# Designing a nanobody against a Blautia leucine-rich repeat protein

The target is a leucine-rich repeat domain-containing protein from Blautia: MTAIQDKAFYRNEDIVNVTIGNNVVNVGKYAFYQCSGLETVKFGKRVAIINTCAFTQCPNLENVTLPSSIRKIGAKAFYQCTSIKIFKINGSALEYVGKKGLAINKTVTLRLPKKPYSSYRKLIKASSVYVKTKFVKF

The starting nanobody, numbered sequentially along its chain: QVQLVESGGGLVQPGGRLRLSCAASGFTSSIIDMQWYRQSPGTERELVAAIMLDIPLTDYGDSVKGRFTISRDNAKTTVYLEMNSLKPEDTATYYCSAEYDFKEYWGRGTQVTVSS

Predicted structure:
């Protein structure tokens, strides 16, 4: 399986812990939209696209780490995930963040790698984030 | 050819109202979201309102909540911004934008001036 289909878990209230397999490249549009019970997501090493609204309004989703393969984050992909405190992005391949894709919540810390830090911060700010979003190197 | 065309701007007195329209054309598949931004000279563009075209999700900038309403037509080709209780600080160029196939598209803008 190289993709999680569009709307695969759309408004699913029952899933709590998700492991996205190492062969998955694309997480589809709205795949986990309003997954109210979702607490953890582990991304496989090949995930490159997290599409539009894939994790919009997942209120219990906790800290997220994106794999080094990440290239594109769609519009509102992690919009209003109110329980995330730390959002970490690995690798240097990120080239696109859609509008409000990382407008996660008012208190989140985005942890960005040292080498691409300036370019990543510029991409993310251009997509619009909450004013108090913190950016930290790692 | 992909186009976003804004209309409905103009001069209005404080406390007045305007309705902006953004018509989308040239897209070969569904547009997922559309937004209104505004910009005054010497400032950065700021989000005014956003709407998802295939789910019931809207968002507003803090300074316009309760005064502005974003909506769309049933054909999902036109997005509206209903602006009520207009203030001088709402004076700006208003831009429509859309995400389509991991690219951003922008209209040319329409001017809104709120003045006595």
């Amino acid at each position: 399986m190289t993709a999680i289909q569009d709307k695969a878990f759309y408004r699913n209230e029952d899933i709590v812990n998700v492991t996205i397999g190492n062969n998955v490249v694309n997480v589809g549009k709205y795949a986990f939209y309003q997954c109210s019970g979702l607490e953890t997501v582990k991304f496989g090493k090949r995930v490159a696209i997290i599409n539009t609204c894939a994790f919009t309004q997942c209120p219990n989703l906790e800290n997220v780490t994106l794999p080094s393969s990440i290239r594109k984050i769609g519009a509102k992909a992690f919009y209003q995930c109110t329980s995330i405190k730390i959002f970490k992005i690995n690798g240097s391949a990120l080239e696109y963040v859609g509008k409000k894709g990382l407008a996660i919540n008012k208190t989140v810390t985005l942890r960005l790698p040292k080498k691409p830090y300036s370019s990543y911060r510029k991409l993310i700010k251009a997509s619009s984030v909450y004013v108090k979003t913190k950016f930290v190197k790692f | 050819q992909v186009q976003l065309v804004e209309s409905g701007g103009g001069l209005v007195q404080p406390g007045g109202r305007l309705r902006l329209s953004c018509a989308a054309s040239g897209f070969t598949s569904s547009i997922i979201d559309m937004q209104w931004y505004r910009q005054s000279p010497g400032t950065e563009r700021e989000l005014v309102a956003a709407i998802m075209l295939d789910i019931p999700l809207t968002d507003y900038g803090d300074s316009v909540k309760g005064r502005f309403t974003i909506s769309r037509d049933n054909a999902k080709t036109t997005v509206y911004l209903e602006m009520n209780s207009l203030k001088p600080e709402d004076t700006a160029t208003y831009y429509c934008s859309a995400e389509y196939d991991f690219k951003e598209y922008w209209g040319r803008g329409t001017q809104v001036t709120v003045s006595s």

All structures and outcomes here are computed predictions, untested by experiment.

Round 1. Problem: The starting nanobody has no reliable placement on the target. Is it true that I55V, in CDR2, would leave predicted binding unaffected? Solution: No, it rises, and this variant becomes the parent sequence. V55 rests against target Y10, Y30 and Y33, an aromatic patch that may fit the shorter side chain better.

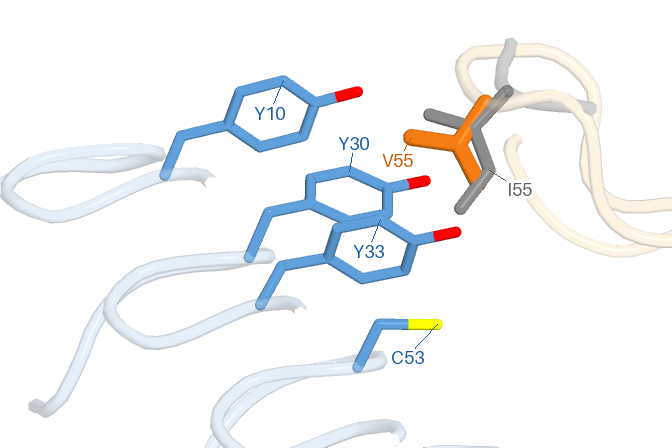
I55V with target Y10, Y30 and Y33, showing the old side chain in gray, the new in orange and target residues in blue. Each close-up shows one of several predicted models, with close polar atoms joined by dashes; the discussion ignores those that don't recur across predictions.

Round 2. Problem: Binder M52, in CDR2, touches target C53 and K76. If I introduce M52I, does predicted binding go down? Solution: Yes, it drops, so M52 stays. Isoleucine keeps those partners and adds target Y30, so the contacts do not explain the loss.

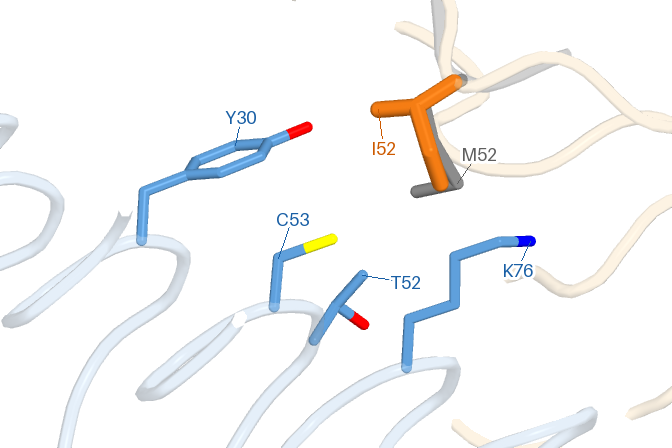
M52I beside target Y30, C53 and K76.

Round 3. Problem: In CDR1, I32 lies against target K29 and T52, while D33 grazes target A75 and K99. In CDR2, A50 brushes target K76. Do I32D, D33S and A50N improve complementarity? Solution: Yes, predicted binding improves greatly, and all are kept. D32 forms a salt bridge with target K29 and a hydrogen bond to target T52, while S33 and N50 make little contact. Binder D59 gains a salt bridge to target K76 and binder E99 engages target K99, though some CDR2 packing is lost. Better charge pairing probably helps, but this round cannot apportion the credit.

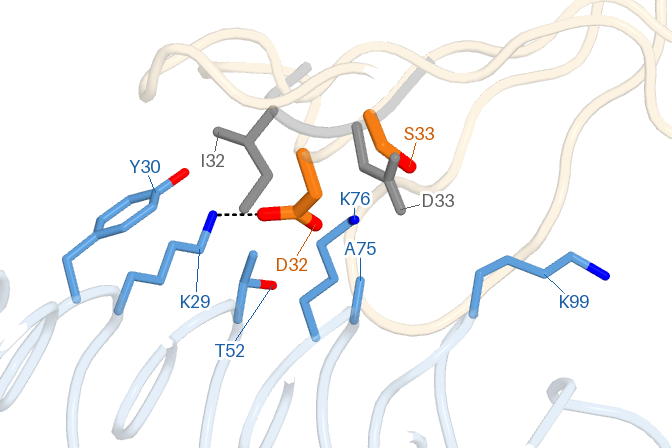
I32D and D33S with target K29, T52, A75 and K99.

Round 4. Problem: Binder V55 touches target Y30 and Y33, and its CDR2 neighbor L57 touches target K76. In CDR3, F102 covers target I49, N51, K72 and Y96. Is the V55F, L57H, F102E variant predicted to bind more tightly than the parent sequence? Solution: No, far less tightly. No dependable pose remains. Trading the F102 ring for a charge may remove important packing, though either other substitution could be responsible.

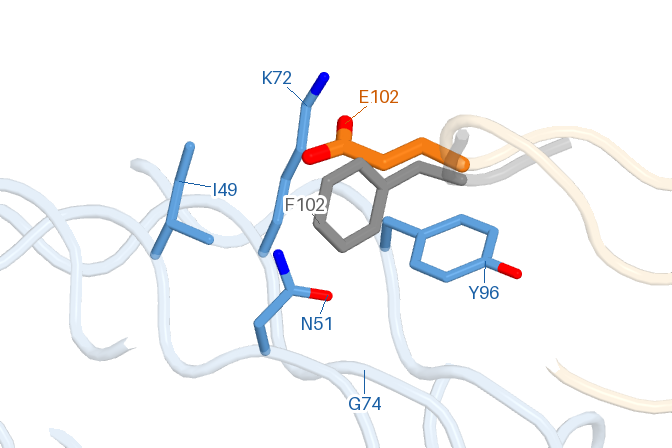
F102E overlaid on the earlier pose, with target I49, N51, K72 and Y96.

Round 5. Problem: Binder D32 pairs with target K29 and hydrogen-bonds to target T52. Would D32Y leave predicted binding unaffected? Solution: No, it falls sharply. The nanobody loses its defined placement, probably because tyrosine is bulky and cannot form the salt bridge.

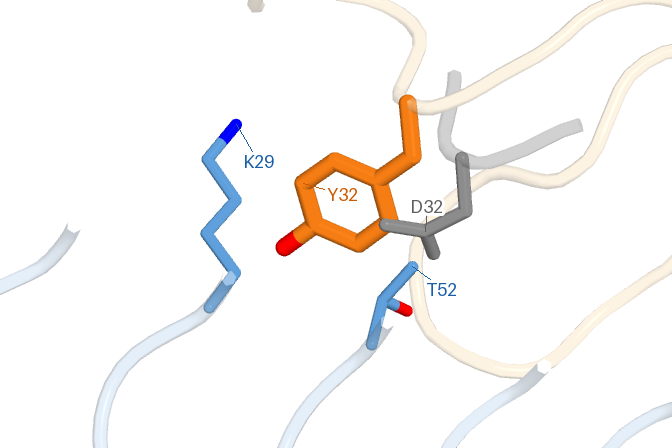
D32Y beside target K29 and T52.

Round 6. Problem: The parent sequence still holds target K29 and T52 through D32. If I introduce D32A, does predicted binding go down? Solution: Yes, it drops. Alanine still touches target T52 but loses the salt bridge and hydrogen bond. Since it is too small to crowd the site, those polar interactions appear to matter in themselves.

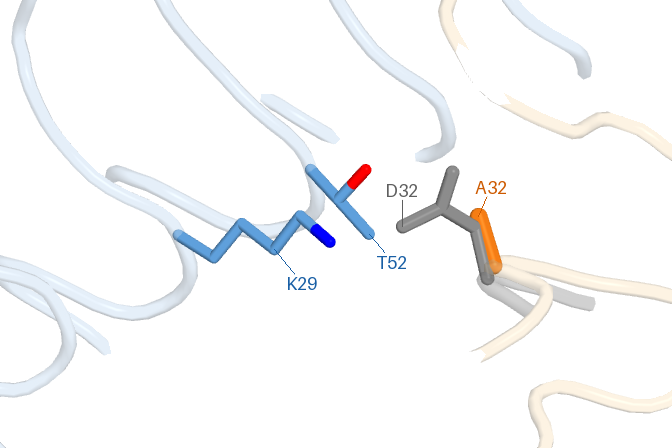
D32A beside target K29 and T52.

Round 7. Problem: In CDR2, D54 rests on target Y30, while D59 pairs with target K76 and K100 and hydrogen-bonds to target Y79. Binder F102 covers the patch around target I49 and Y96. Do D54L, D59N and F102D improve complementarity? Solution: No, predicted binding worsens greatly. The pose becomes uncertain. Losing the D59 charge or the F102 ring could explain this, but the substitutions cannot be separated.

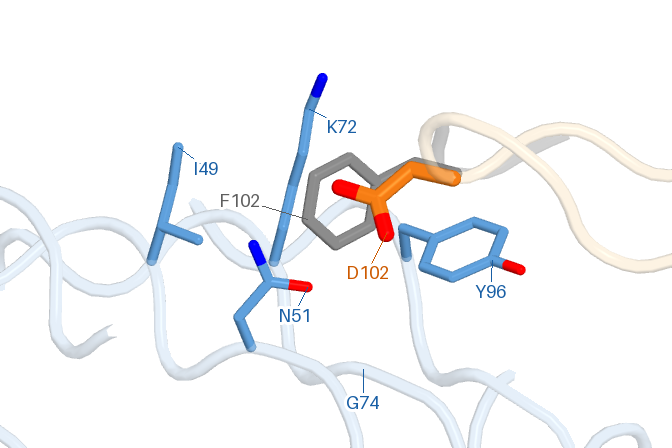
F102D overlaid on the earlier pose, with target I49, N51, K72 and Y96.

Round 8. Problem: Binder D32 engages target K29 and T52, while binder N50 only skims target K76. Is the D32I, N50A variant, which restores their starting residues, expected to bind more tightly? Solution: No, much less tightly. No convincing complex forms. The lost salt bridge is the likelier cause, given round 6, although N50A may contribute.

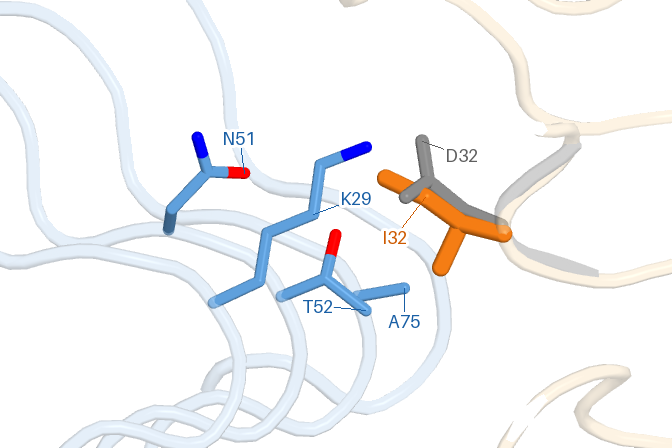
D32I overlaid on the earlier pose, with target K29 and T52.

Round 9. Problem: Binder D32 pairs with target K29, binder M52 touches target K76, and binder D59 pairs with target K76 and K100. Is it true that D32N, M52D and D59W would leave predicted binding unaffected? Solution: No, it drops steeply. The nanobody has no trustworthy placement, plausibly because lysine-paired acids disappear while a charge replaces a hydrophobic contact.

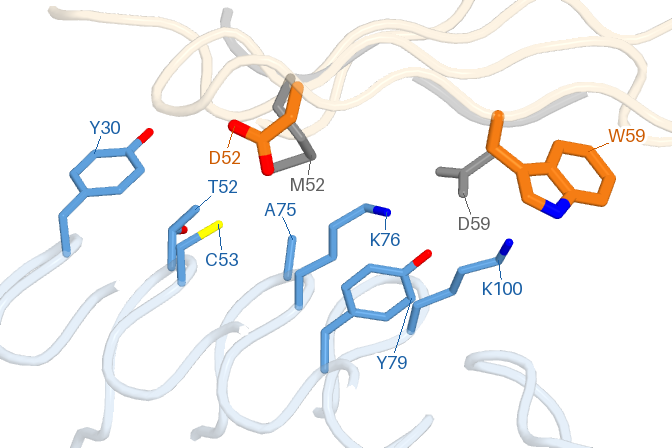
D59W and M52D overlaid on the earlier pose, with target C53, K76, Y79 and K100.

Round 10. Problem: S30, in CDR1, grazes target K29, and binder L57 leans on target K76. If I introduce S30D and L57K, does predicted binding go down? Solution: Yes, by a lot. The pose is unresolved. The new lysine may repel target K76, though S30D is not tested alone.

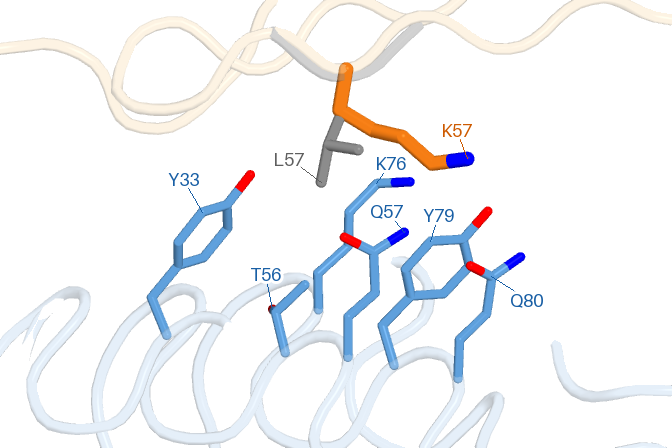
L57K overlaid on the earlier pose, with target Y33, K76 and Y79.

Round 11. Problem: Binder L57 still sits against target K76. Does L57F improve complementarity? Solution: No, predicted binding is far worse. The ring reaches target Y33, T56 and Q57 as well as K76, but binder D59 loses its hydrogen bond to target Y79. The added bulk may disturb neighboring interactions.

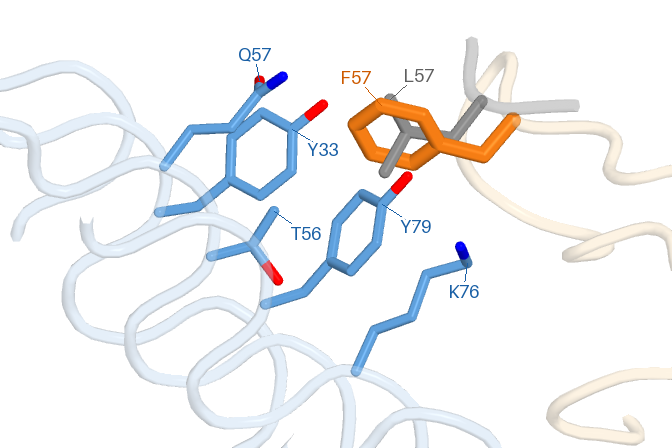
L57F among target Y33, T56, Q57, K76 and Y79.

Round 12. Problem: Binder D32 holds target K29 and T52, and binder V55 meets target Y30 and Y33. Is the D32V, V55I variant predicted to bind more tightly than the parent sequence? Solution: No, far less tightly. No reliable pose emerges. Both substitutions are suspects, since one removes a salt bridge and the other reverses round 1.

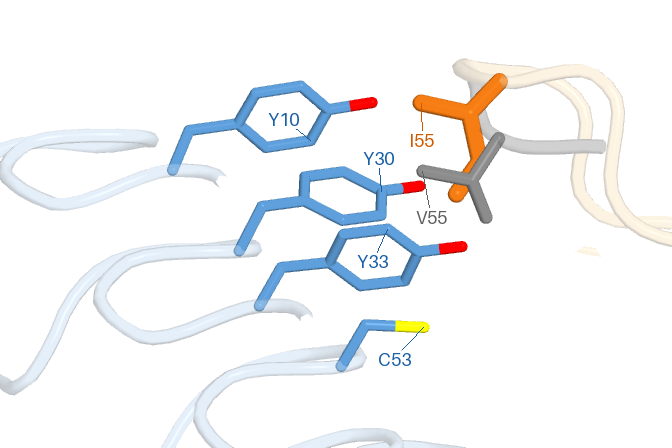
V55I beside target Y10, Y30 and Y33.

Round 13. Problem: In the parent sequence from round 3, M52 touches only target K76. Would M52I leave predicted binding unaffected here? Solution: No, it rises, and the substitution is kept. I52 nestles against target Y30, T52, C53 and K76. Binder Q35 now meets target K99, and target Y79 gains packing from binder L57 while losing its hydrogen bond to binder D59. The same substitution hurts in round 2, so the round 3 changes probably alter how this loop sits.

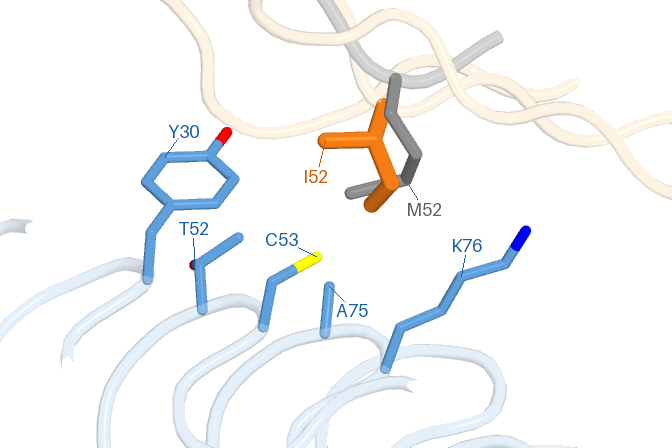
M52I among target Y30, T52, C53 and K76.

Round 14. Problem: Binder I52 contacts target Y30, T52, C53 and K76. If I introduce I52S, does predicted binding go down? Solution: Yes, sharply, so I52 stays. Serine scarcely reaches target Y30 and C53, and packing by binder Q35, L57 and E99 is reduced. It seems too small to support this part of the interface.

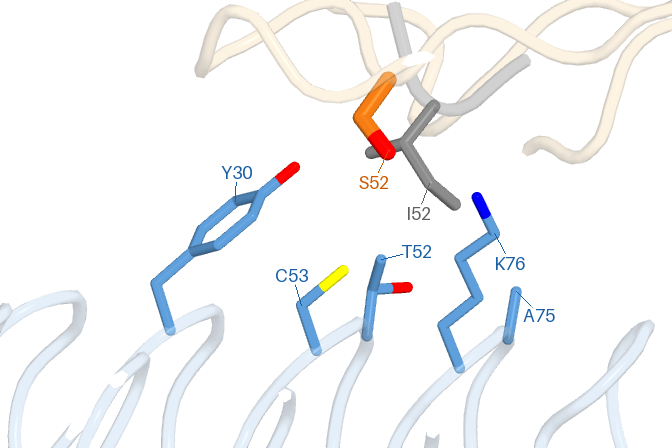
I52S among target Y30, T52, C53 and K76.

Round 15. Problem: Binder I52 fills that same site, while T58, in CDR2, lightly touches target K76 and Y79. Do I52T and T58S improve complementarity? Solution: Yes, predicted binding improves, and both are kept. Binder T52 contacts target C53 and K76, and S58 remains peripheral. Binder D54 gains a salt bridge to target K7, while binder V55 adds packing against target Y10 and a backbone hydrogen bond to target Y30. Threonine keeps the branching that serine lacks and may let the loop settle closer, but T58S could share the credit.

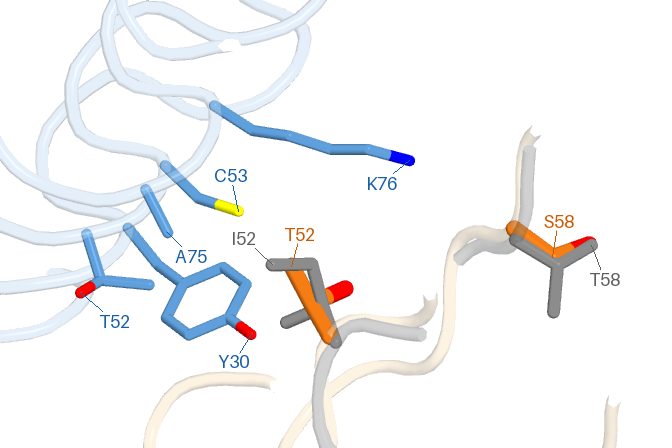
I52T and T58S with target Y30, C53 and K76.

The best design carries I32D, D33S, A50N, M52T, I55V and T58S. It has a confidently modelled interface and is predicted to bind far better than the start: QVQLVESGGGLVQPGGRLRLSCAASGFTSSIDSMQWYRQSPGTERELVANITLDVPLSDYGDSVKGRFTISRDNAKTTVYLEMNSLKPEDTATYYCSAEYDFKEYWGRGTQVTVSS

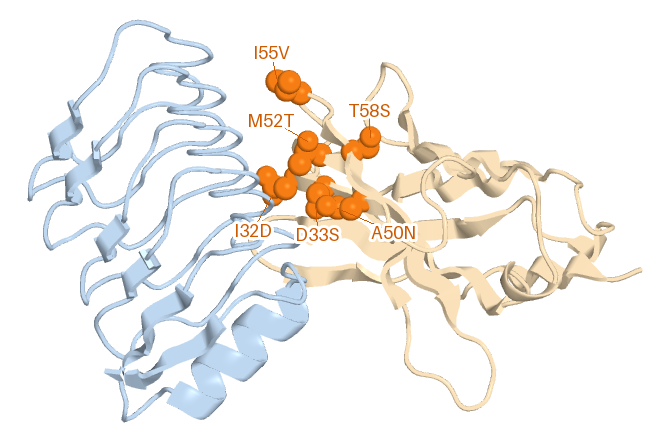
The final complex, with the target pale blue, the binder pale orange and side chains that differ from the start as orange spheres.

The predictions favor a binder that meets this target's lysines with well-placed acids. The clearest case is binder D32 against target K29. In the final model, binder D54 also pairs with target K7, binder D59 with target K76 and K100, and binder E104 with target K99, a lysine further surrounded by binder Q35, Y37, L47, N50 and E99.

Between these charges, the predictions favor modest side chains on the binder: valine at 55 against the target's tyrosines, leucine at 57 and, with the round 3 substitutions present, a branched isoleucine or threonine at 52. Binder F102 seems worth keeping against target I49 and Y96, although it is only ever replaced alongside other residues. They argue against removing the acid at 32, shrinking 52 to serine or enlarging 57 to phenylalanine and, less certainly, against neutralizing 59 or placing a lysine beside target K76.